# Editing a nanobody against a helix-turn-helix protein

The starting design is a nanobody whose three binding loops, CDR1 to CDR3, meet a helix-turn-helix protein, or one domain of it, from Selenomonas ruminantium.

Target sequence: MKVKKELTGQIDTSDNLTLGKRLKVLREERKLTQQDVADYCQIPVSSYANWEQDRSAPSIERIITLSKCMNVTTDVLLGVRQEDVEERLQSRLARLKPHQKQNILNLIDDILGD

Starting nanobody: QVQLQESGGGLVQAGGSLRLSCAASGSIYSIFAMGWYRQAPGKEREFVATIFNVGYTKYADSVKGRFTISRDNAKNTVYLQMNSLKPEDTAVYYCAVRAGLSPGSPRLHEYWGQGTQVTVSS

Co-folded model of the target and the binder:
Amino acid sequence: MKVKKELTGQIDTSDNLTLGKRLKVLREERKLTQQDVADYCQIPVSSYANWEQDRSAPSIERIITLSKCMNVTTDVLLGVRQEDVEERLQSRLARLKPHQKQNILNLIDDILGD
Amino acid sequence: QVQLQESGGGLVQAGGSLRLSCAASGSIYSIFAMGWYRQAPGKEREFVATIFNVGYTKYADSVKGRFTISRDNAKNTVYLQMNSLKPEDTAVYYCAVRAGLSPGSPRLHEYWGQGTQVTVSS
């Protein structure tokens, strides 16, 4: 599996995951089955399962389709940029009303001992 | 949060056609997939067709070539054009939607309609 090792095991990534393991994490966060992703990509589920198990690597076209399926950029999918928890928190906070934001701040202060 | 409104079912003669519609409304950020399932009396619910947000489609083998799924993104509505209907197509047809509710959450949620009866008489 030369391509797998060069893409996933030997490339410096921000999360120290192989591409296959990262695909599994992203899929499970979205509550998708392997069949769901395989259907989205129009491939057999066994081909997708091989990607998750690092037995093969998806083509560039499939990487683009996977990034749309997981709703992440390709650099997040490939592990060049890790999905930032702080960015996710900021996005969620931006949707809150001012009093809701204050309630969250009070909780954070309690946790931190402030 | 999300409501699904199905329409278009009814009674039809074998060989006839029907068009089902399902409109999704409510707090929707994104739609991953919309589709149709069916359940005949005494049988398990079975997959019929799905259309994904990128436009790809999937069909059950039993309906390939006879049914066509499509969508109108502006209305968040999915359609199922059912041609060359057979008595074996008689079932309650359910709309299903997989959708995200917020930009800050990756989780997709699954919603189901109440079902619409399709009866194909011989």
């Amino acid at each position: 599996m030369k391509v797998k090792k060069e893409l996933t095991g030997q490339i410096d990534t921000s999360d120290n995951l192989t591409l296959g393991k990262r695909l599994k994490v992203l899929r499970e966060e979205r509550k998708l089955t392997q069949q769901d992703v395989a259907d989205y990509c129009q491939i057999p589920v066994s081909s997708y399962a091989n990607w998750e198990q690092d037995r093969s690597a998806p083509s560039i076209e499939r990487i683009i389709t996977l990034s749309k399926c997981m709703n992440v950029t390709t650099d997040v999918l490939l592990g060049v940029r890790q999905e930032d928890v702080e960015e996710r928190l900021q996005s969620r906070l931006a949707r809150l009303k001012p009093h809701q934001k204050q309630n969250i701040l009070n909780l954070i202060d309690d946790i931190l001992g402030d | 949060q999300v409501q699904l409104q199905e329409s278009g079912g009814g009674l039809v003669q074998a060989g006839g056609s029907l068009r089902l519609s399902c409109a999704a409304s409510g707090s929707i950020y994104s739609i991953f997939a919309m589709g149709w399932y069916r359940q005949a009396p005494g049988k398990e619910r079975e997959f019929v067709a799905t259309i994904f947000n990128v436009g790809y489609t999937k069909y059950a083998d039993s309906v390939k070539g006879r049914f066509t799924i499509s969508r109108d993104n502006a209305k968040n509505t999915v359609y199922l054009q059912m041609n060359s209907l057979k008595p074996e197509d008689t079932a309650v047809y359910y709309c299903a939607v997989r959708a995200g509710l917020s930009p800050g959450s990756p989780r997709l949620h699954e919603y189901w309609g109440q079902g619409t009866q399709v009866t194909v008489s011989s």

Numbering runs sequentially along each chain and follows no antibody scheme. Every structure and binding outcome here is a computer prediction, with no experiment behind it.

From CDR1, F32 rests against the target's L32, Y40 and C69. CDR2 gathers around that same Y40 and reaches the target's D39, Q42 and K68. CDR3 follows the target's R30 to L32, where a helix gives way to a loop, and forms a salt bridge with its D36. This design is the first running best.

## Round 1: N53Y + G104P + R107G

In CDR2, N53 lies against the target's Y40 and hydrogen-bonds to it. In CDR3, G104 has no steady partner, and R107 touches the target's K31.

Computed binding goes down sharply, and the nanobody cannot be placed with confidence. A lost hydrogen bond or altered CDR3 flexibility could be responsible, but the edits cannot be separated.

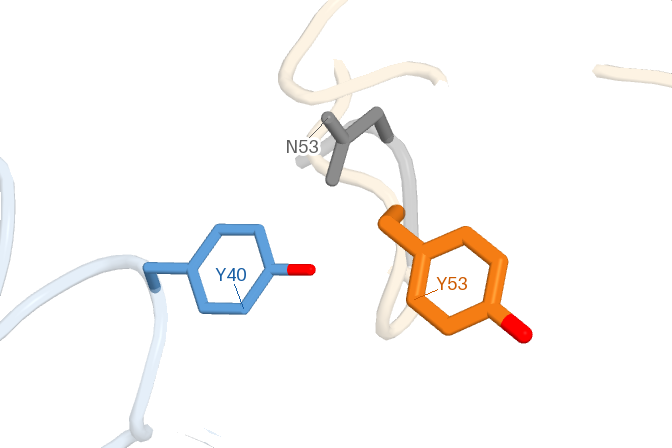
N53Y beside the target's Y40, with the old side chain gray, the new one orange and target residues blue. Only one of the repeated predictions is pictured each time, with dashes for its possible hydrogen bonds; some don't hold up in repeat predictions, and the text doesn't count them.

## Round 2: F32N + R98Y + G104S

F32 meets the target's L32, Y40 and C69. R98, in CDR3, pairs with the target's D36 and hydrogen-bonds to its K31 backbone, while G104 makes no lasting contact.

The result is a large drop in computed binding, with no reliable pose. Removing an aromatic ring and a salt bridge together may be too costly.

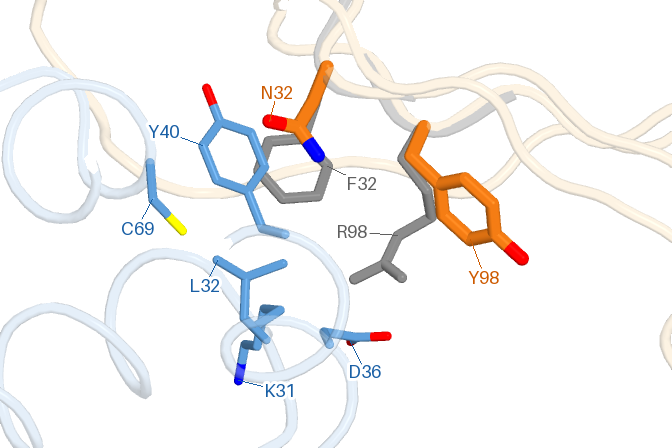
F32N and R98Y, overlaid on the earlier pose, near the target's K31, L32, D36, Y40 and C69.

## Round 3: R98D + P103Y + G104K

R98 supplies the positive charge opposite the target's D36. Neither P103 nor G104 touches the target consistently.

Computed binding goes down, and the pose is uncertain. Aspartate at 98 would face a like charge, a plausible penalty, though the other edits may contribute.

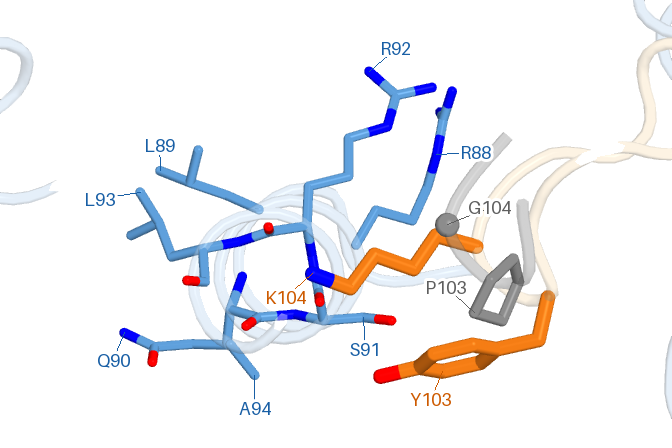
G104K and P103Y, overlaid on the earlier pose, with the target's R88 to A94.

## Round 4: F52H

F52, in CDR2, lies against the target's D39 and Y40.

This single edit sends computed binding far down and leaves no dependable pose. Histidine is smaller and more polar, which suggests that the site prefers a broad nonpolar ring.

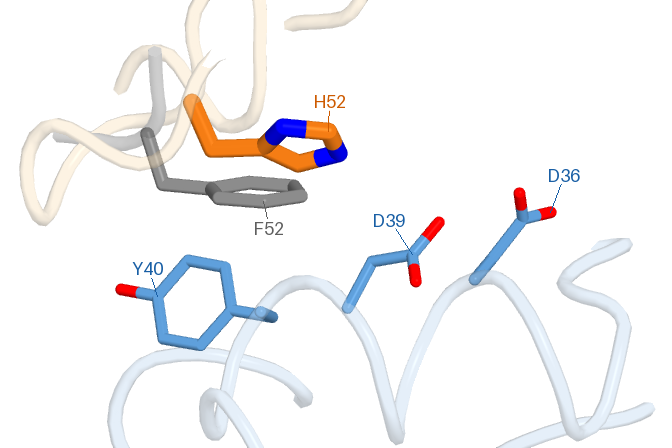
F52H with the target's D36, D39 and Y40.

## Round 5: N53W + P103W

N53 has its hydrogen bond to the target's Y40, and P103 has no regular partner.

Computed binding falls. W53 now touches the target's K68 and N71 and hydrogen-bonds to the K68 backbone, while W103 reaches the target's T73. These contacts apparently fail to repay the one lost with Y40, although either tryptophan could carry the cost.

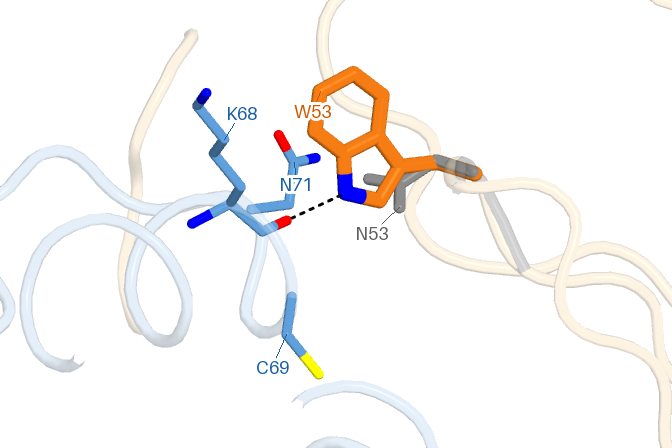
N53W, with the old binder overlaid on the new pose, near the target's K68, C69 and N71.

## Round 6: Y56N + L108Y

Y56, in CDR2, leans on the target's Q42. L108, in CDR3, touches the target's L32 and makes a backbone-to-backbone hydrogen bond with its R30.

Computed binding goes up by a wide margin, and this becomes the running best. N56 keeps Q42 and adds a hydrogen bond to the target's Y40 backbone. Y108 keeps the leucine's contacts, rests against R30 and hydrogen-bonds to the target's C69 backbone. Either new bond could help, and this round cannot divide the credit.

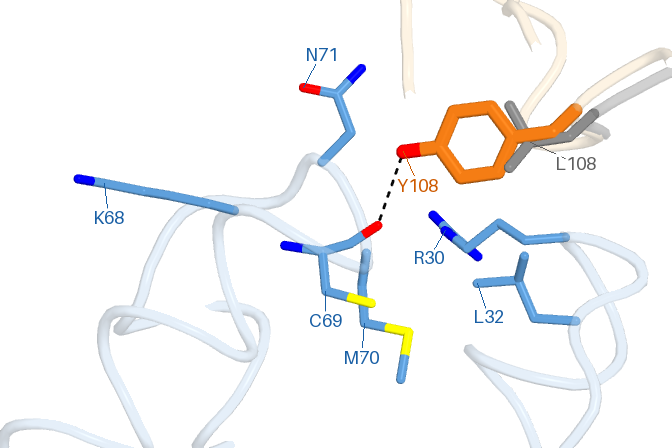
L108Y among the target's R30, L32 and K68 to N71.

## Round 7: V54I

V54, in CDR2, sits against the target's Y40 and K68.

Up goes computed binding, and I54 joins the running best. Its partners are unchanged, so isoleucine's extra carbon probably fills the space between the ring and lysine's hydrocarbon stem more snugly.

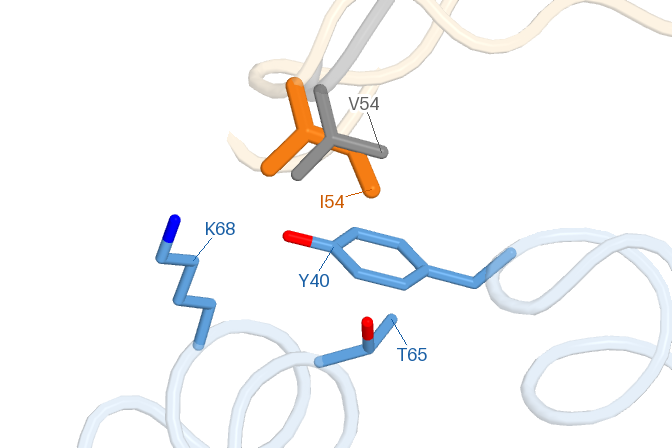
V54I beside the target's Y40, T65 and K68.

## Round 8: F32N + K58H

F32 covers the target's L32, Y40 and C69. K58, in CDR2, lies along the target's D39 and forms a salt bridge with it.

Computed binding drops steeply, with no trustworthy placement. Asparagine offers little nonpolar surface and histidine is mostly uncharged, so both edits are suspects.

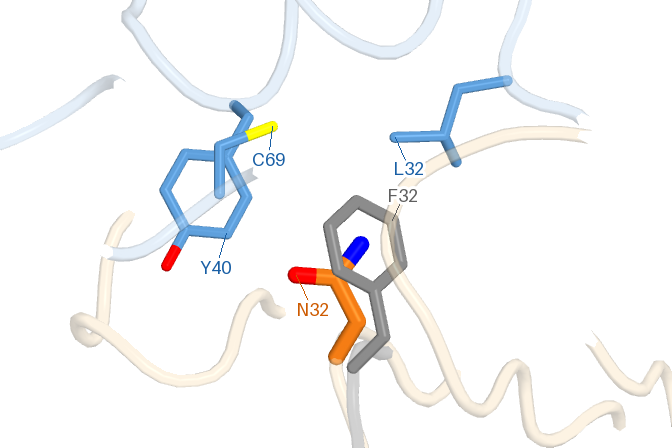
F32N, overlaid on the earlier pose, with the target's L32, Y40 and C69.

## Round 9: N56Y

N56 touches the target's Q42 and hydrogen-bonds to its Y40 backbone. The edit restores the starting residue.

With tyrosine back, computed binding goes down. Y56 keeps Q42 but loses the hydrogen bond, and a new one from the G104 backbone to the target's S91 does not compensate. This isolates a benefit from N56, probably its bond to Y40.

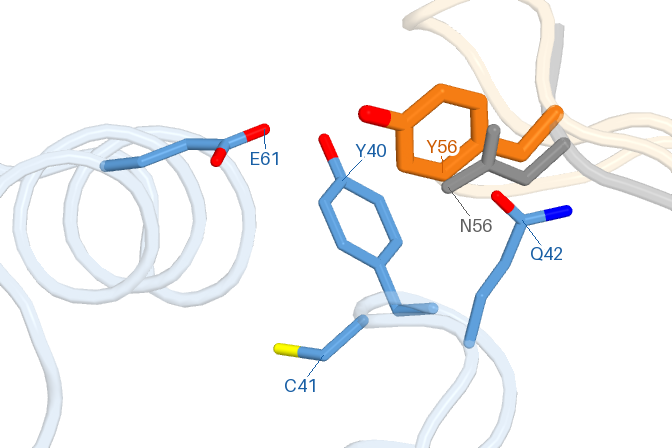
N56Y near the target's Y40, C41, Q42 and E61.

## Round 10: F32T + K58R

The ring of F32 again starts against the target's L32, Y40 and C69, with K58 paired to the target's D39.

A large fall in computed binding follows, and the pose is unresolved. Arginine preserves the charge, so suspicion leans toward the small threonine, though K58R is not tested alone.

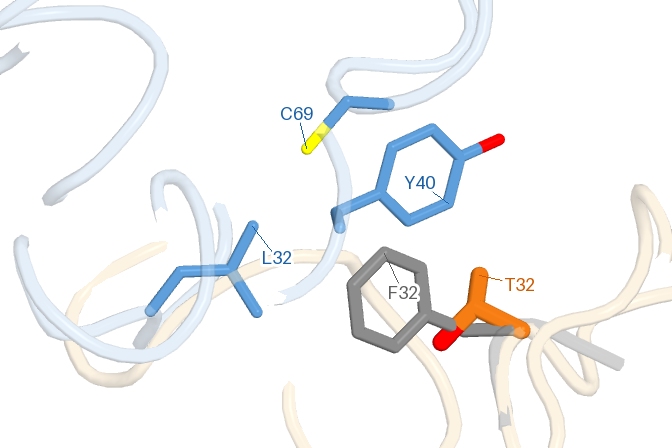
F32T, overlaid on the earlier pose, with the target's L32, Y40 and C69.

## Round 11: F32W + R107V + Y108L

F32 contacts the target's L32, Y40 and C69, and R107 its K31. Y108 rests on the target's R30 and L32, hydrogen-bonding to the backbones of R30 and C69.

Computed binding goes up, and all three edits enter the running best. W32 keeps the old partners, adds the target's D36 and hydrogen-bonds to the C69 backbone. L108 gives up its own bond to C69 but holds its other contacts, and V107 still touches K31. Elsewhere, the T57 backbone hydrogen-bonds to the target's Q42, and P106 reaches its E29.

Tryptophan's larger ring and NH donor offer an attractive explanation, but so does removing a positive charge beside K31. No edit is isolated.

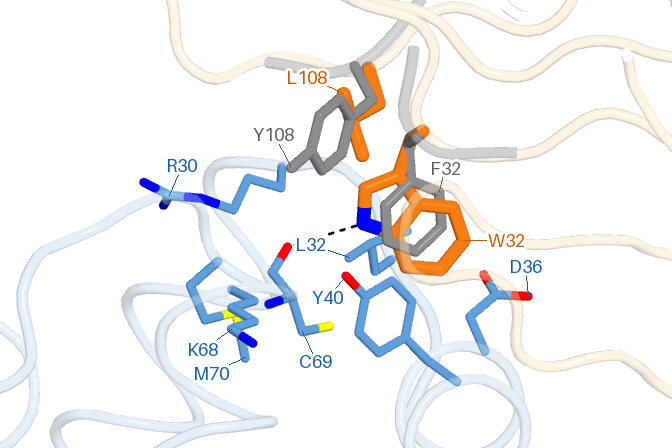
Y108L and F32W with the target's R30, L32, D36, Y40 and C69.

## Round 12: N56G + L108G

N56 engages the target's Y40 backbone and Q42. L108 nestles against the target's R30 and L32, with a backbone hydrogen bond to R30.

Computed binding goes down heavily. The pose shifts, G56 only grazes Q42, G108 retains just the backbone bond, and P106 leaves the target's E29. That bond seems insufficient without the side chains, and glycine may also loosen both loops.

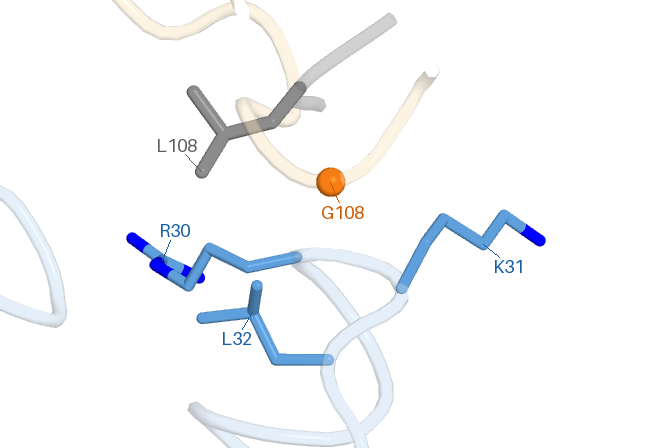
L108G, with the old binder overlaid on the new pose, beside the target's R30, K31 and L32.

## Round 13: F52I

F52 presents its ring to the target's D39 and Y40.

The swap brings computed binding far down, and no convincing pose emerges. Since nonpolar isoleucine fares badly, as histidine does, the site probably needs both a flat shape and a nonpolar surface.

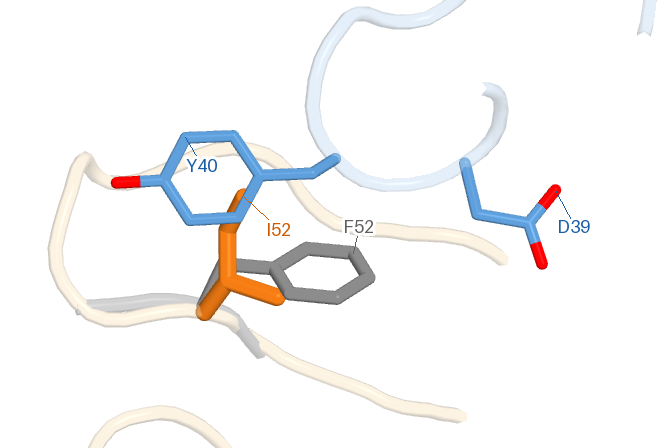
F52I, overlaid on the earlier pose, with the target's D39 and Y40.

## Round 14: K58P + R98G + V107I

K58 and R98 form salt bridges with the target's D39 and D36, respectively. V107 touches the target's K31.

Computed binding plunges, leaving the placement in doubt. Losing both charge pairs is a likely cause, though proline may also distort the backbone.

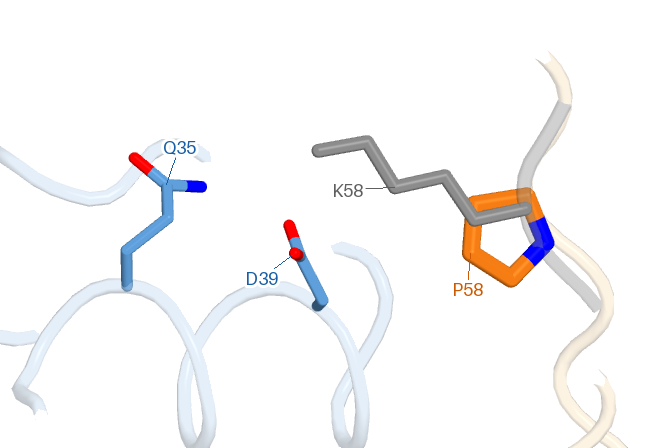
K58P, overlaid on the earlier pose, near the target's Q35 and D39.

## Round 15: R98L + V107Y + L108P

R98 pairs with the target's D36, and V107 meets its K31. L108 lies against the target's R30 and L32, backbone-bonded to R30.

Here computed binding goes down greatly, without a credible pose. Leucine cannot form the salt bridge and proline has no backbone NH to donate, so either could undermine CDR3.

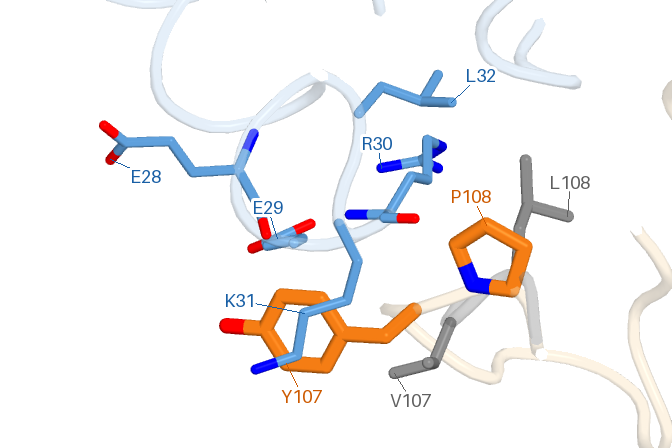
V107Y and L108P, overlaid on the earlier pose, along the target's E28 to L32.

## Round 16: I54L + N56D

I54 fits against the target's Y40 and K68. N56 touches the target's Q42 and bonds to the Y40 backbone.

Computed binding declines. L54 keeps both partners, while D56 keeps Q42 but loses the hydrogen bond. Aspartate lacks asparagine's donor group, which may explain the decline, although leucine's different branching could matter too.

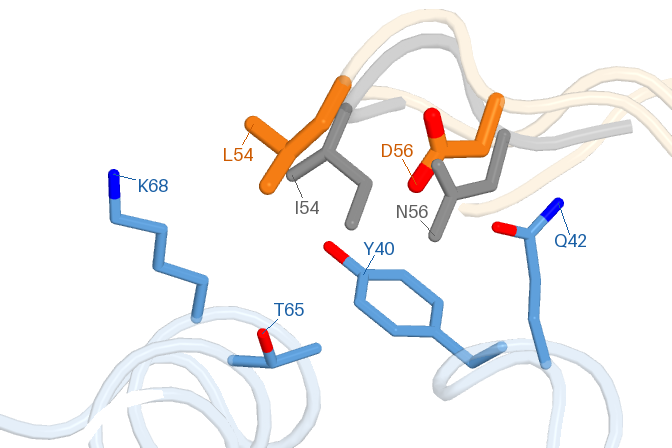
I54L and N56D with the target's Y40, Q42, T65 and K68.

## Round 17: I54Y

I54 occupies the space beside the target's Y40 and K68.

Tyrosine takes computed binding a long way down. It touches the same residues, so the contacts do not explain the loss. The ring may simply be too bulky.

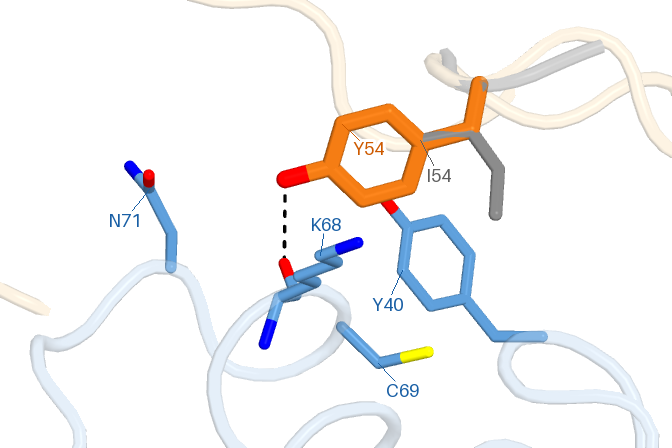
I54Y, with the old binder overlaid on the new pose, near the target's Y40, K68, C69 and N71.

## Round 18: N56K + P106R

N56 meets the target's Y40 backbone and Q42, while P106, in CDR3, rests on the target's E29 and R30.

Computed binding goes down markedly. In a shifted pose, K56 forms a salt bridge with the target's D36, and R106 touches its L26 and makes a backbone hydrogen bond to R30. These new interactions seem a poor trade for the earlier fit.

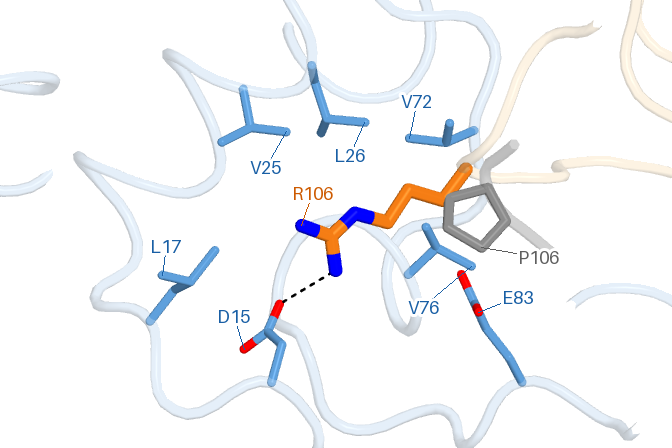
P106R, with the old binder overlaid on the new pose, near target residues including L17, V25 and L26.

## Round 19: I54P

I54 spans the target's Y40 and K68.

The fall in computed binding is large. P54 keeps Y40 but loses K68, and P106 slips from the target's E29. Proline probably has too little reach and may bend CDR2 unfavorably.

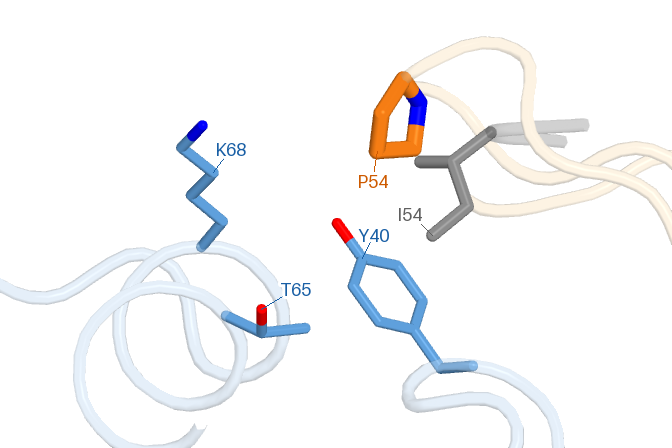
I54P beside the target's Y40, T65 and K68.

## The final design

The overall best comes from round 11 and carries F32W + V54I + Y56N + R107V, with position 108 back at leucine. Its computed binding is far above the start's, and its interface is predicted with confidence.

Final sequence: QVQLQESGGGLVQAGGSLRLSCAASGSIYSIWAMGWYRQAPGKEREFVATIFNIGNTKYADSVKGRFTISRDNAKNTVYLQMNSLKPEDTAVYYCAVRAGLSPGSPVLHEYWGQGTQVTVSS

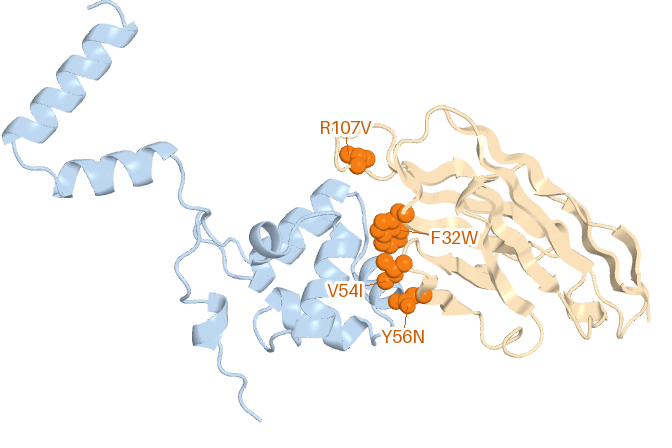
The final complex, with the target pale blue, the binder pale orange and side chains that differ from the start as orange spheres.

## What this target wants

The predictions favor surrounding the target's Y40 with a large aromatic at binder position 32, phenylalanine at 52, isoleucine at 54 and hydrogen-bonding asparagines at 53 and 56. Single edits support the choices at 52, 54 and 56, while the rest are inferred from contacts and combined edits.

The favored designs also keep K58 and R98 opposite the target's D39 and D36. Along the target's E29 to L32, the best has compact, nonpolar P106, V107 and L108, the last combining side-chain contact with a backbone hydrogen bond.

The predictions argue against small polar residues at 32, histidine or isoleucine at 52, tyrosine or proline at 54, and losing the hydrogen bond at 56 or the salt bridges. Glycine and proline at 108 also appear only in variants predicted to bind much more weakly.